# Reviewing a nanobody against a Cytophagales thioredoxin family protein

The target is a thioredoxin family protein from Cytophagales, possibly a single domain of it.

Target sequence: MKKASATQPNTALRSAQSAVLLIFFMPANLNTHPHRALLTALAESIQAQFGSHLRVLQIDEVENPDVMSSFGITETPTFVLVKQGVELWRQVGICTEKVLVSLIRQHLTDNK

Starting nanobody (VHH): QVQLVESGGGLVQAGGSLRLSCGASGTDTGFDVMGWYRQASGKQRELVASILLSGRTSYADSVKGRFTISRDNAKNTVYLQMNSLKPEDTAVYYCKAARFSPRRLDVYWGQGTQVTVSS

The predicted pose of the binder on its target:
Amino acid sequence: MKKASATQPNTALRSAQSAVLLIFFMPANLNTHPHRALLTALAESIQAQFGSHLRVLQIDEVENPDVMSSFGITETPTFVLVKQGVELWRQVGICTEKVLVSLIRQHLTDNK
Amino acid sequence: QVQLVESGGGLVQAGGSLRLSCGASGTDTGFDVMGWYRQASGKQRELVASILLSGRTSYADSVKGRFTISRDNAKNTVYLQMNSLKPEDTAVYYCKAARFSPRRLDVYWGQGTQVTVSS
């Protein structure tokens, strides 16, 4: 009988120590499909480069309008870096992998 | 297993107030986004309000100034204070919680609580 057991919230997650890069995608349609594919490939490359130090998430307005709205996203694509609930940086508009990696490293502790 | 349980729904006269609560169980971790959706009979589910772990909020235009979302991170609970209720606010209200995981957003939904506003 486990109905009454109170579990204290654990705000110190293992993933909470890593930053999150949120990538807000343009809406899916025939005109954006190639650009979304490039953006997915960019996301996968950044995820691979940072490993467990960065969680890379792709956010679609249709599936998760609450996330889009809460971050005040009015243009896509937009990149938002968050660590422990604090927004560290955002970039509105597409940019290169080199620029994104440099900005991410600039705002994180470099473990290399 | 994460479960979200809403409470606080009911019948209220126009101009009245209700406070919805949604508690999470089955997890000792918090959520990056929590929020409320509603679905009126015959309509699609729509976003009402959302709140980030940081406390940043967002509201649908139809509820701005009347509804207030808040959260208690220690209790893994989100609240919706609904003031100046209108018959148009009549709907089933659903709690949503989401967690940023590697490569994906983990999403959880409550079962819903009915709010009925009589004129």
């Amino acid at each position: 009988m486990k109905k009454a057991s109170a579990t204290q919230p654990n705000t110190a997650l293992r993933s909470a120590q890593s930053a999150v890069l949120l990538i807000f995608f343009m809406p899916a349609n025939l005109n954006t499909h190639p650009h979304r594919a490039l953006l997915t490939a960019l996301a996968e490359s950044i995820q691979a480069q940072f490993g467990s130090h960065l969680r890379v998430l792709q956010i679609d307005e249709v599936e998760n309008p609450d996330v889009m709205s809460s971050f005040g996203i009015t243009e896509t694509p937009t990149f938002v870096l968050v660590k422990q609930g604090v927004e560290l940086w955002r970039q509105v508009g597409i940019c290169t992998e080199k620029v994104l990696v440099s900005l991410i490293r600039q705002h994180l502790t470099d473990n290399k | 297993q994460v479960q979200l349980v809403e409470s606080g729904g009911g019948l209220v006269q126009a101009g009245g107030s209700l406070r919805l609560s949604c508690g999470a169980s089955g997890t000792d971790t918090g959520f990056d986004v929590m929020g409320w959706y509603r679905q009126a009979s015959g309509k699609q589910r729509e976003l009402v309000a959302s709140i980030l772990l940081s406390g940043r909020t967002s509201y649908a235009d139809s509820v701005k100034g009347r509804f207030t979302i808040s959260r208690d991170n220690a209790k893994n609970t989100v609240y919706l204070q609904m003031n100046s209720l209108k018959p148009e606010d009549t709907a089933v209200y659903y709690c949503k919680a989401a967690r940023f995981s590697p490569r994906r957003l983990d999403v959880y939904w409550g079962q819903g609580t009915q709010v009925t506003v009589s004129s």

The site centres on the target's P65–F71 helix and the neighbouring strand residues V20, L22, R55 and L57. The binder's CDR2 and framework meet the helix, while CDR3 reaches both helix and strands. Numbering is sequential along each chain, not an antibody scheme.

All structures and binding effects here are computed and would need confirming by experiment. Each round mutates the incumbent, the best binder so far.

## CDR1 and CDR2

Round 1 tests V33T/L53Y. Binder V33 grazes target D66 and V67, and L53 rests against target G85. Predicted affinity falls. T33 keeps the same faint contacts, while Y53 leaves G85 and only brushes target R14, so the lost packing may be the cost.

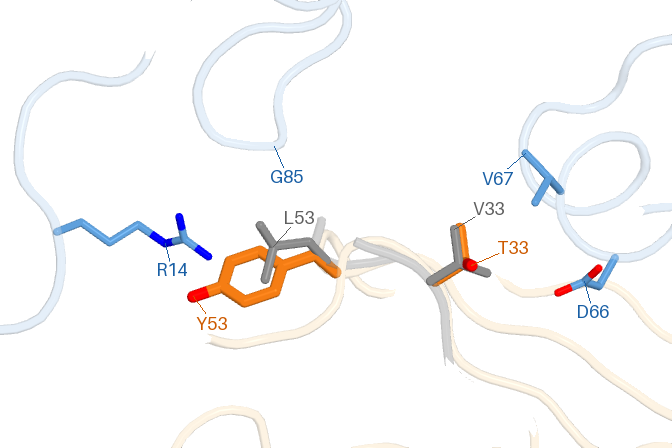
V33T/L53Y near target R14, D66, V67 and G85, with old side chains gray, new ones orange and target residues blue. Throughout, dashed lines are the polar contacts of just the one model drawn; a bond that most other predictions lack is treated as absent in the text.

Round 2 makes L52W/R104W. Binder L52 lies against target S70 and F71, while R104 just reaches target L57. Predicted affinity falls sharply, and no reliable pose emerges. Tryptophan may be too bulky beside the helix, though either mutation could be responsible.

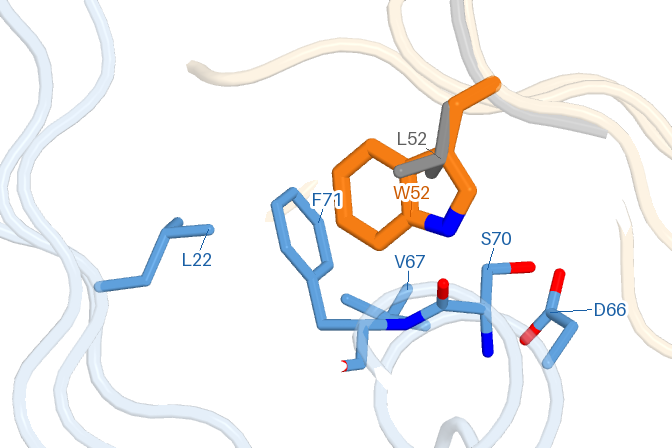
L52->W, overlaid on the incumbent's pose, near target S70 and F71.

Round 3 tries T29F/G30I. Binder T29 grazes target L13, and G30 has no stable contact. Predicted affinity rises, and this variant becomes the incumbent. I30 packs against target L13 and R14 and forms a backbone-to-backbone hydrogen bond with R14, while F29 touches both lightly. Elsewhere, binder L47 gains contact with target P65, and S58 loses its hydrogen bond to target S69. The larger nonpolar side chains plausibly help CDR1 settle along this target loop.

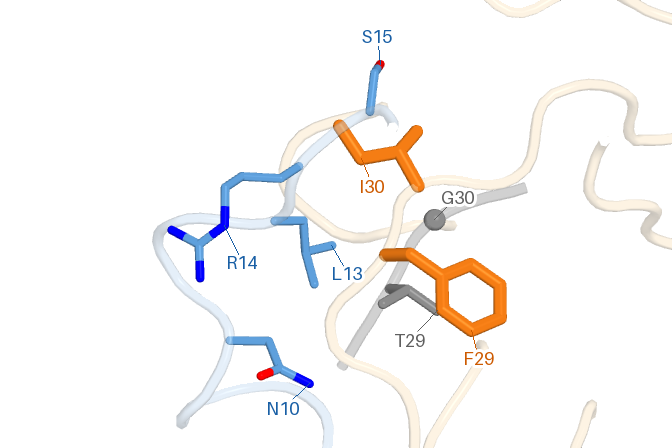
T29F/G30I beside target L13, R14 and S15.

## The hydrophobic patch and the helix

Round 4 brings I30F/F100L. Binder I30 holds target L13 and R14. F100 sits among target V20, L22, L57 and F71, with a backbone hydrogen bond to target R55. The result is a large fall in predicted affinity, with no dependable pose. Leucine may underfill this hydrophobic patch, or phenylalanine may crowd the loop.

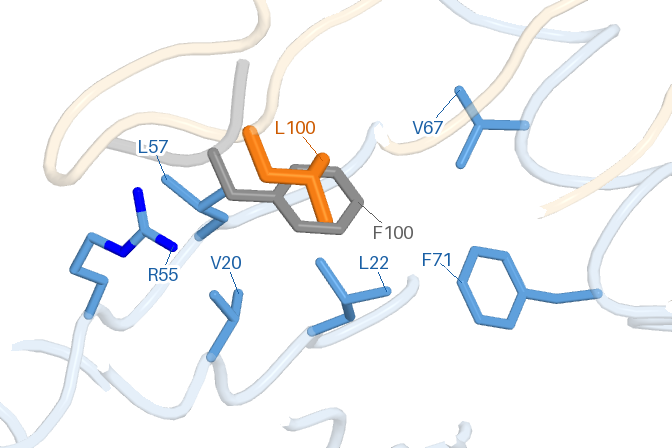
F100->L among target V20, L22, L57 and F71.

In round 5, L53Q/S58T alters the residues resting on target G85 and S69, respectively. Predicted affinity falls steeply. Q53 keeps G85 and adds a hydrogen bond to target S15, and T58 touches target S69 and S70. However, binder S50 loses its packing and hydrogen bond with target D66, and L47 leaves target P65. The branched threonine may nudge the binder off the helix.

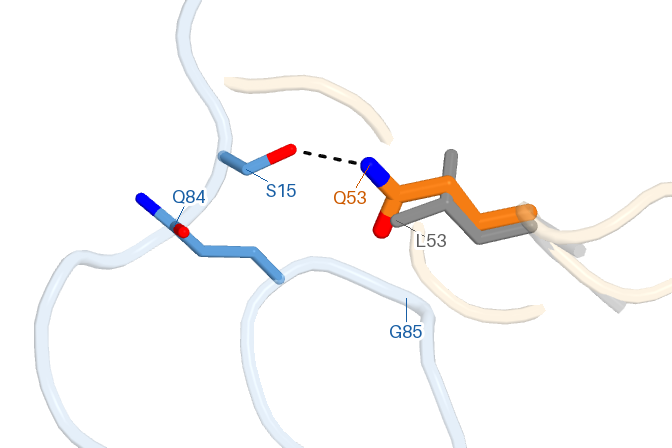
L53->Q beside target S15, Q84 and G85.

Round 6 tests L52P/K96F. Binder L52 contacts target S70 and F71, while K96 forms a salt bridge with target D66 and a hydrogen bond with target N64. Predicted affinity falls far below the incumbent's, and the binder cannot be placed confidently. Phenylalanine can make neither polar interaction, and proline may distort CDR2.

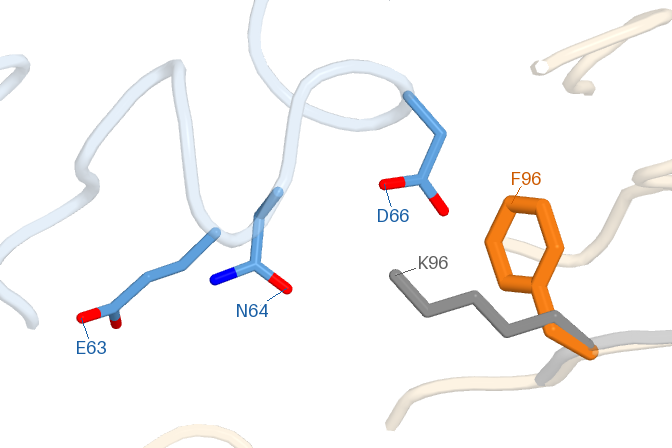
K96->F, overlaid on the incumbent's pose, near target E63, N64 and D66.

Round 7 makes P102E/R104G. Binder P102 leans on target R55, and R104 skims target L57. Predicted affinity falls. E102 only grazes those two target residues, despite a charge that could suit R55, and G104 barely reaches L57. Binder L47, R103 and L105 lose their packing on target P65, Q47 and L57, respectively. Removing a proline while adding a glycine may leave CDR3 too flexible.

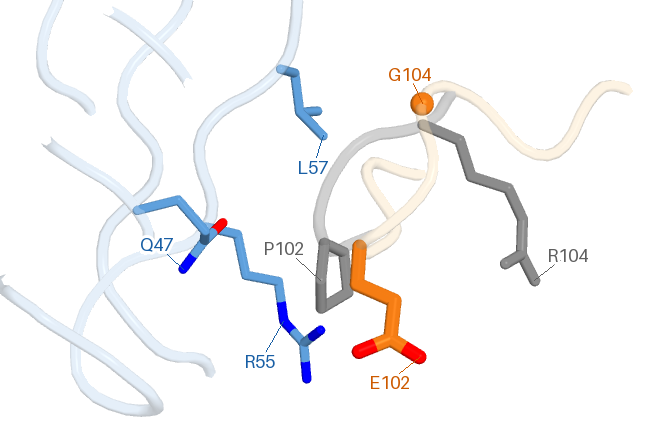
P102E/R104G near target Q47, R55 and L57.

## The helix end and the N-terminal loop

Round 8 tries F29L/S58K. Binder F29 lightly touches target L13 and R14, and S58 sits against target S69. The pair lowers predicted affinity. L29 packs against R14 and K58 retains S69, but the contacts of binder S50 with target D66 and binder L47 with target P65 disappear. Round 5 shows the same losses, which suggests that a larger residue at binder position 58 disturbs the fit.

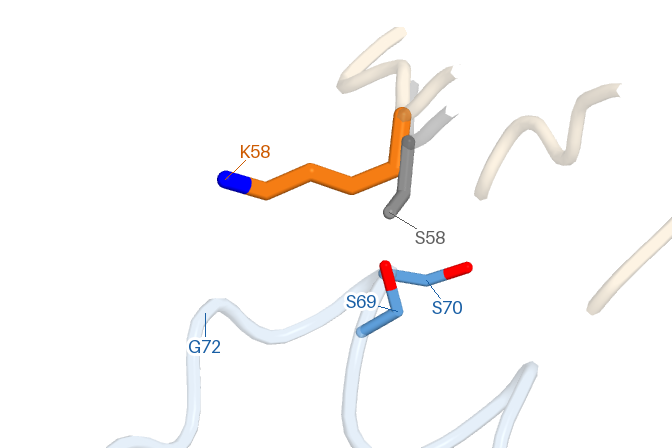
S58->K beside target S69, S70 and G72.

Round 9 introduces L52Y/R56H. Binder L52 packs against target S70 and F71. R56 also contacts F71 and hydrogen-bonds to the S70 backbone, though it lies near the like charge of target R90. Predicted affinity falls sharply, leaving the pose uncertain. Tyrosine may crowd the helix, and histidine may be too short to keep the bond.

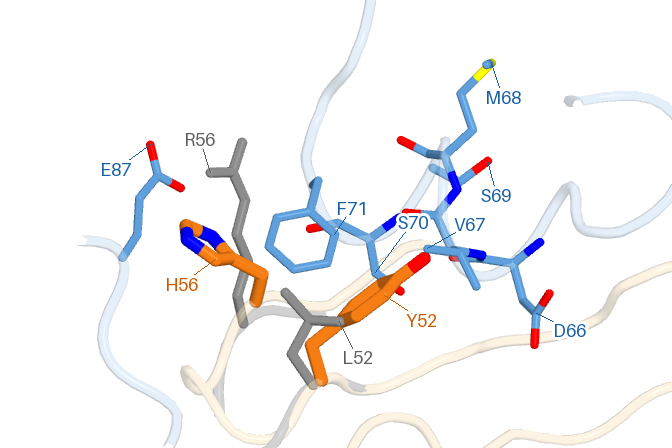
L52Y/R56H, overlaid on the incumbent's pose, along target D66–F71.

Round 10 tests F31I/S58A. Binder F31 has no lasting target contact, and S58 touches target S69. Predicted affinity rises, and both mutations join the incumbent. A58 keeps S69, and I31 still makes no steady contact. Binder F29 now packs against target R14, S15 and A16, although L105 leaves target L57. Isoleucine may reshape CDR1 indirectly while alanine fits the tight space by the helix, but their effects cannot be separated.

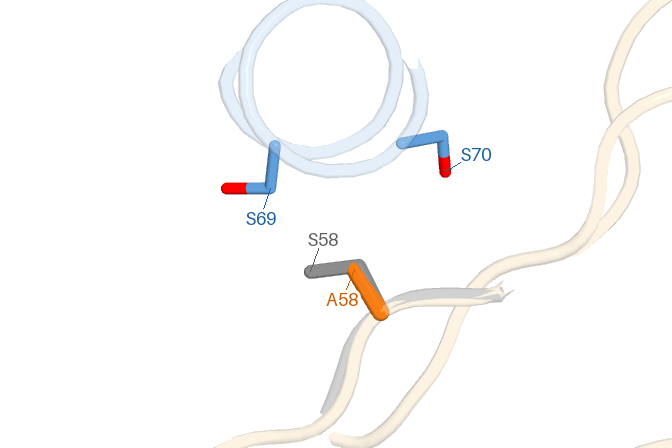
S58->A beside target S69 and S70.

Round 11 makes D28T/L53R. Binder D28 shares a backbone hydrogen bond with target R14, and L53 contacts target G85. Predicted affinity is about unchanged, so the incumbent stays. T28 keeps the bond, as expected for a main-chain interaction. R53 packs against target S15, Q84 and G85 and hydrogen-bonds to S15, but these extra contacts bring no evident gain.

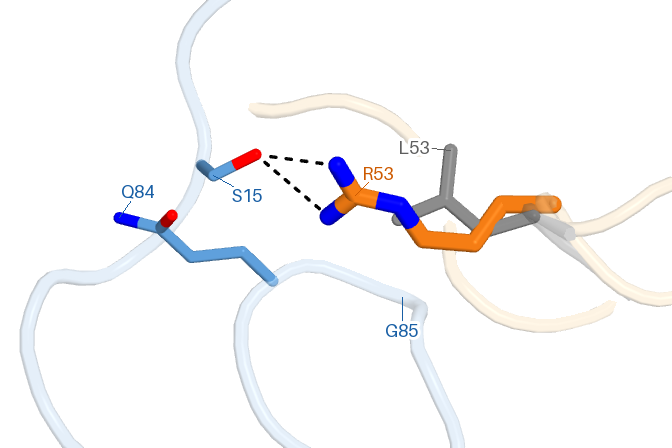
L53->R beside target S15, Q84 and G85.

In round 12, R56S/K96N replaces the arginine on target S70 and F71 and the lysine on target N64 and D66. A steep fall in predicted affinity follows, without a trustworthy pose. The shorter, neutral side chains probably cannot reach the same partners, and asparagine cannot form the salt bridge.

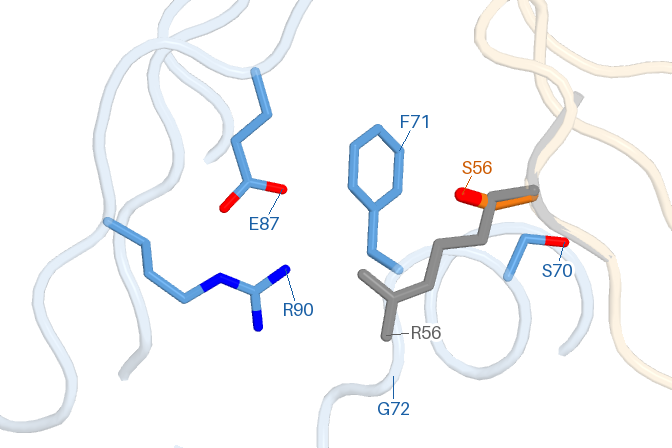
R56->S, overlaid on the incumbent's pose, near target S70, F71 and R90.

Round 13 combines D28T/P102E. Binder D28 bonds to the backbone of target R14, and P102 rests on target R55. Predicted affinity holds roughly level, and neither mutation is kept. Both contacts survive, though binder R103 leaves target Q47. This hints that the fall in round 7 owes more to R104->G or to that pairing, although the incumbents differ.

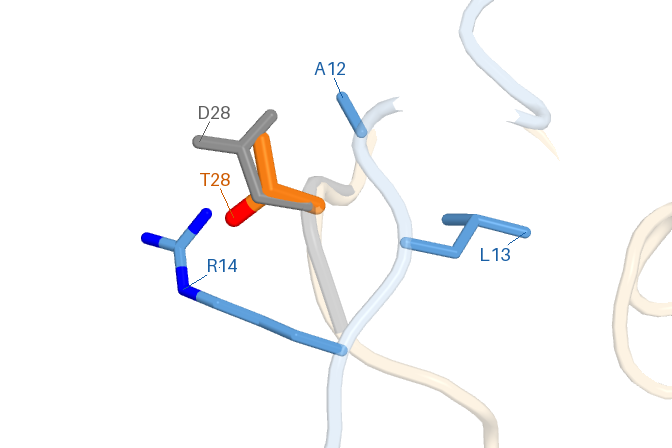
D28->T beside target A12, L13 and R14.

## CDR3 across the strands and helix

Round 14 tries F29D/F100I. Binder F29 covers target R14, S15 and A16, and F100 occupies the hydrophobic patch. Predicted affinity falls heavily, and no convincing pose is found. Aspartate gives up a broad nonpolar surface, and isoleucine may fit the patch less well than a flat ring.

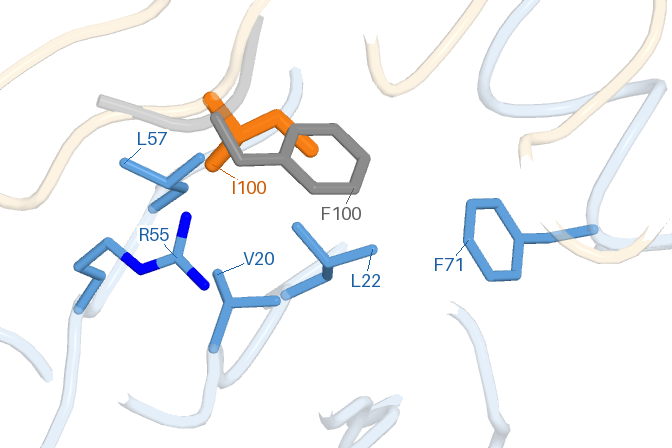
F100->I, overlaid on the incumbent's pose, among target V20, L22, L57 and F71.

Round 15 tests K96S/R103M. Binder K96 engages target N64 and D66, and R103 lies against target Q47. Predicted affinity falls a long way. S96 barely reaches D66, and M103 only brushes target L57. Binder V33 shifts from target V67 to D66, and P102 loses its packing on target R55. The missing salt bridge is a likely cause, consistent with rounds 6 and 12.

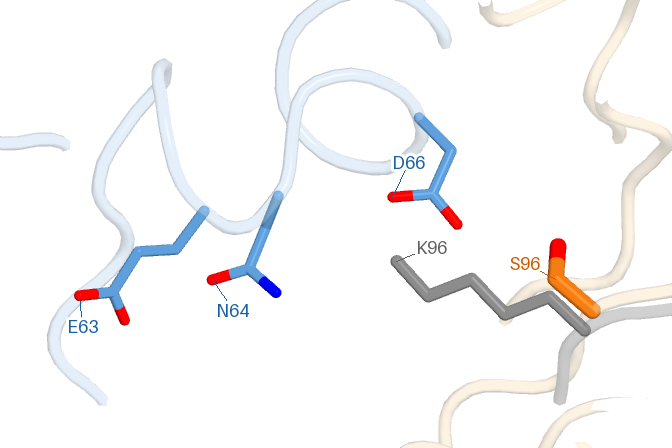
K96->S near target E63, N64 and D66.

Round 16 makes I51Q/F100L. Binder I51 grazes target S70, while F100 contacts target V20, L22, L57 and F71. There is a large fall in predicted affinity, and the pose is unresolved. F100->L is shared with round 4, which points to the lost ring, though glutamine could also unsettle CDR2.

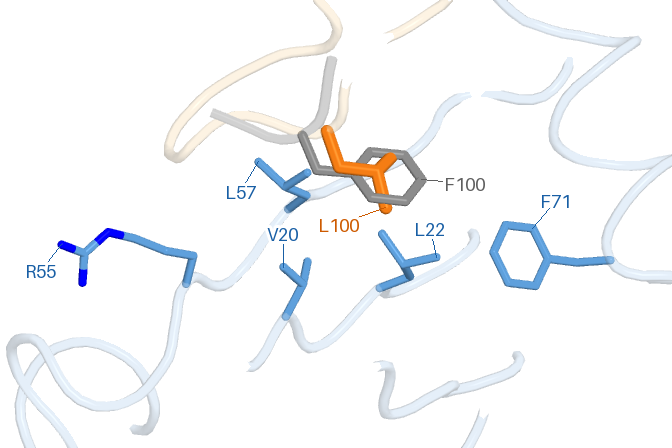
F100->L near target V20, L22, R55, L57 and F71.

Round 17 brings T27D/F100I. Binder T27 just touches target L13, and F100 sits in the hydrophobic patch. Predicted affinity falls sharply, with no reliable placement. Every pairing that replaces F100 fares this way, suggesting that the patch needs the ring's size and shape as well as its hydrophobicity.

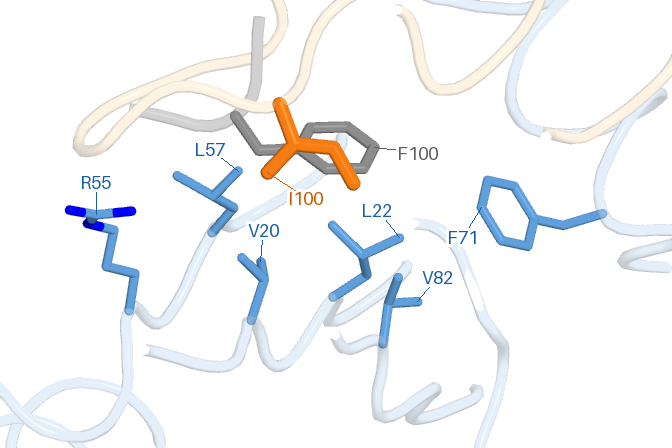
F100->I near target V20, L22, L57, F71 and V82.

## CDR2 along the helix

Round 18 tests A58N/S101T. Binder A58 rests against target S69, and S101 skims target R55 and L57. Predicted affinity falls steeply, and the binding pose is in doubt. This fits a size limit at binder position 58, though threonine might also disturb the neighbouring F100.

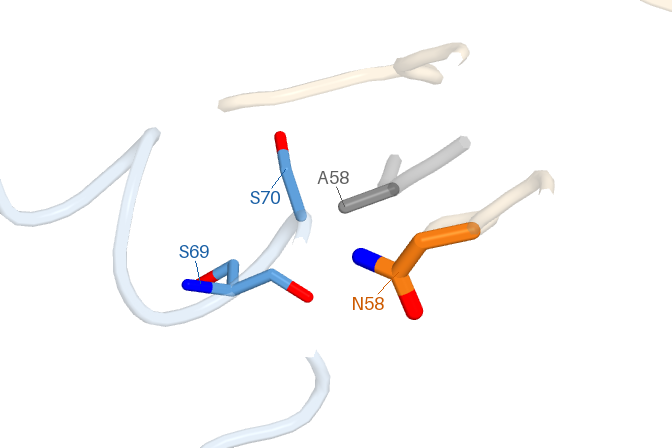
A58->N beside target S69 and S70.

Round 19 makes S50G/R56L. Binder S50 hydrogen-bonds to target S70 and the backbone of target D66. R56 bonds to the S70 backbone and packs against target S70 and F71. Predicted affinity falls. G50 only grazes D66 and S70, and L56 barely meets S70. Binder D28 gains a salt bridge with target R14, apparently too little to offset the lost helix contacts.

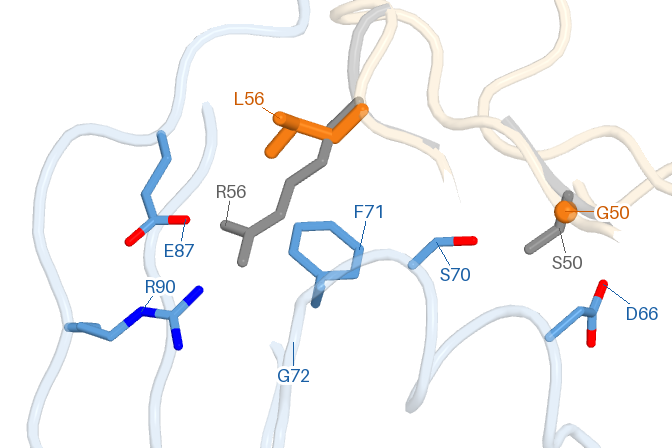
S50G/R56L near target D66, S70, F71 and R90.

## The whole interface

The best design is the round 10 incumbent, carrying T29F/G30I/F31I/S58A. Its predicted affinity is far above that of the start, and its interface is modelled with confidence.

Final sequence: QVQLVESGGGLVQAGGSLRLSCGASGTDFIIDVMGWYRQASGKQRELVASILLSGRTAYADSVKGRFTISRDNAKNTVYLQMNSLKPEDTAVYYCKAARFSPRRLDVYWGQGTQVTVSS

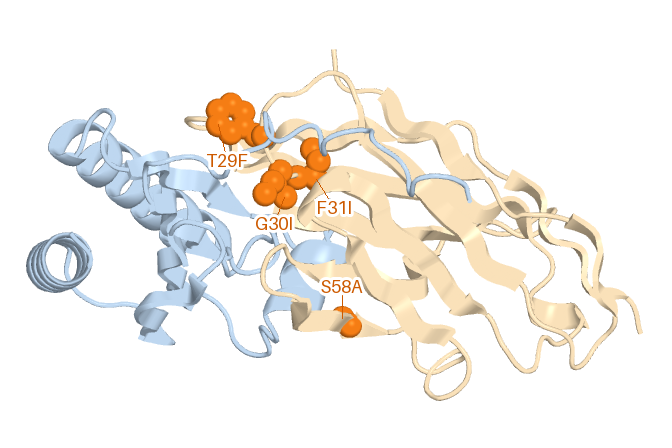
The final complex, with the target pale blue, the binder pale orange and the side chains that differ from the start as orange spheres.

Because mutations always come in pairs, the preferences of individual positions are inferences. At the core, the predictions favor an aromatic F100 against target V20, L22, L57 and F71, and a positive K96 against target N64 and D66. Along the helix they favor hydrogen bonds from binder S50 and R56, a leucine at 52 and a residue as small as alanine at 58. Binder Y37 also hydrogen-bonds to target D66 but is untested.

In CDR1, the predictions favor nonpolar F29 and I30 against the target's L13–A16 loop, with I31 alongside and backbone hydrogen bonds from binder positions 28 and 30 to target R14. Binder T28, R53 and E102 appear tolerated in some pairings, without benefit. The predictions argue against aliphatic replacements for F100, neutral residues at 96, aromatics or proline at 52, bulk at 58, and giving up helix hydrogen bonds for new contacts at the rim.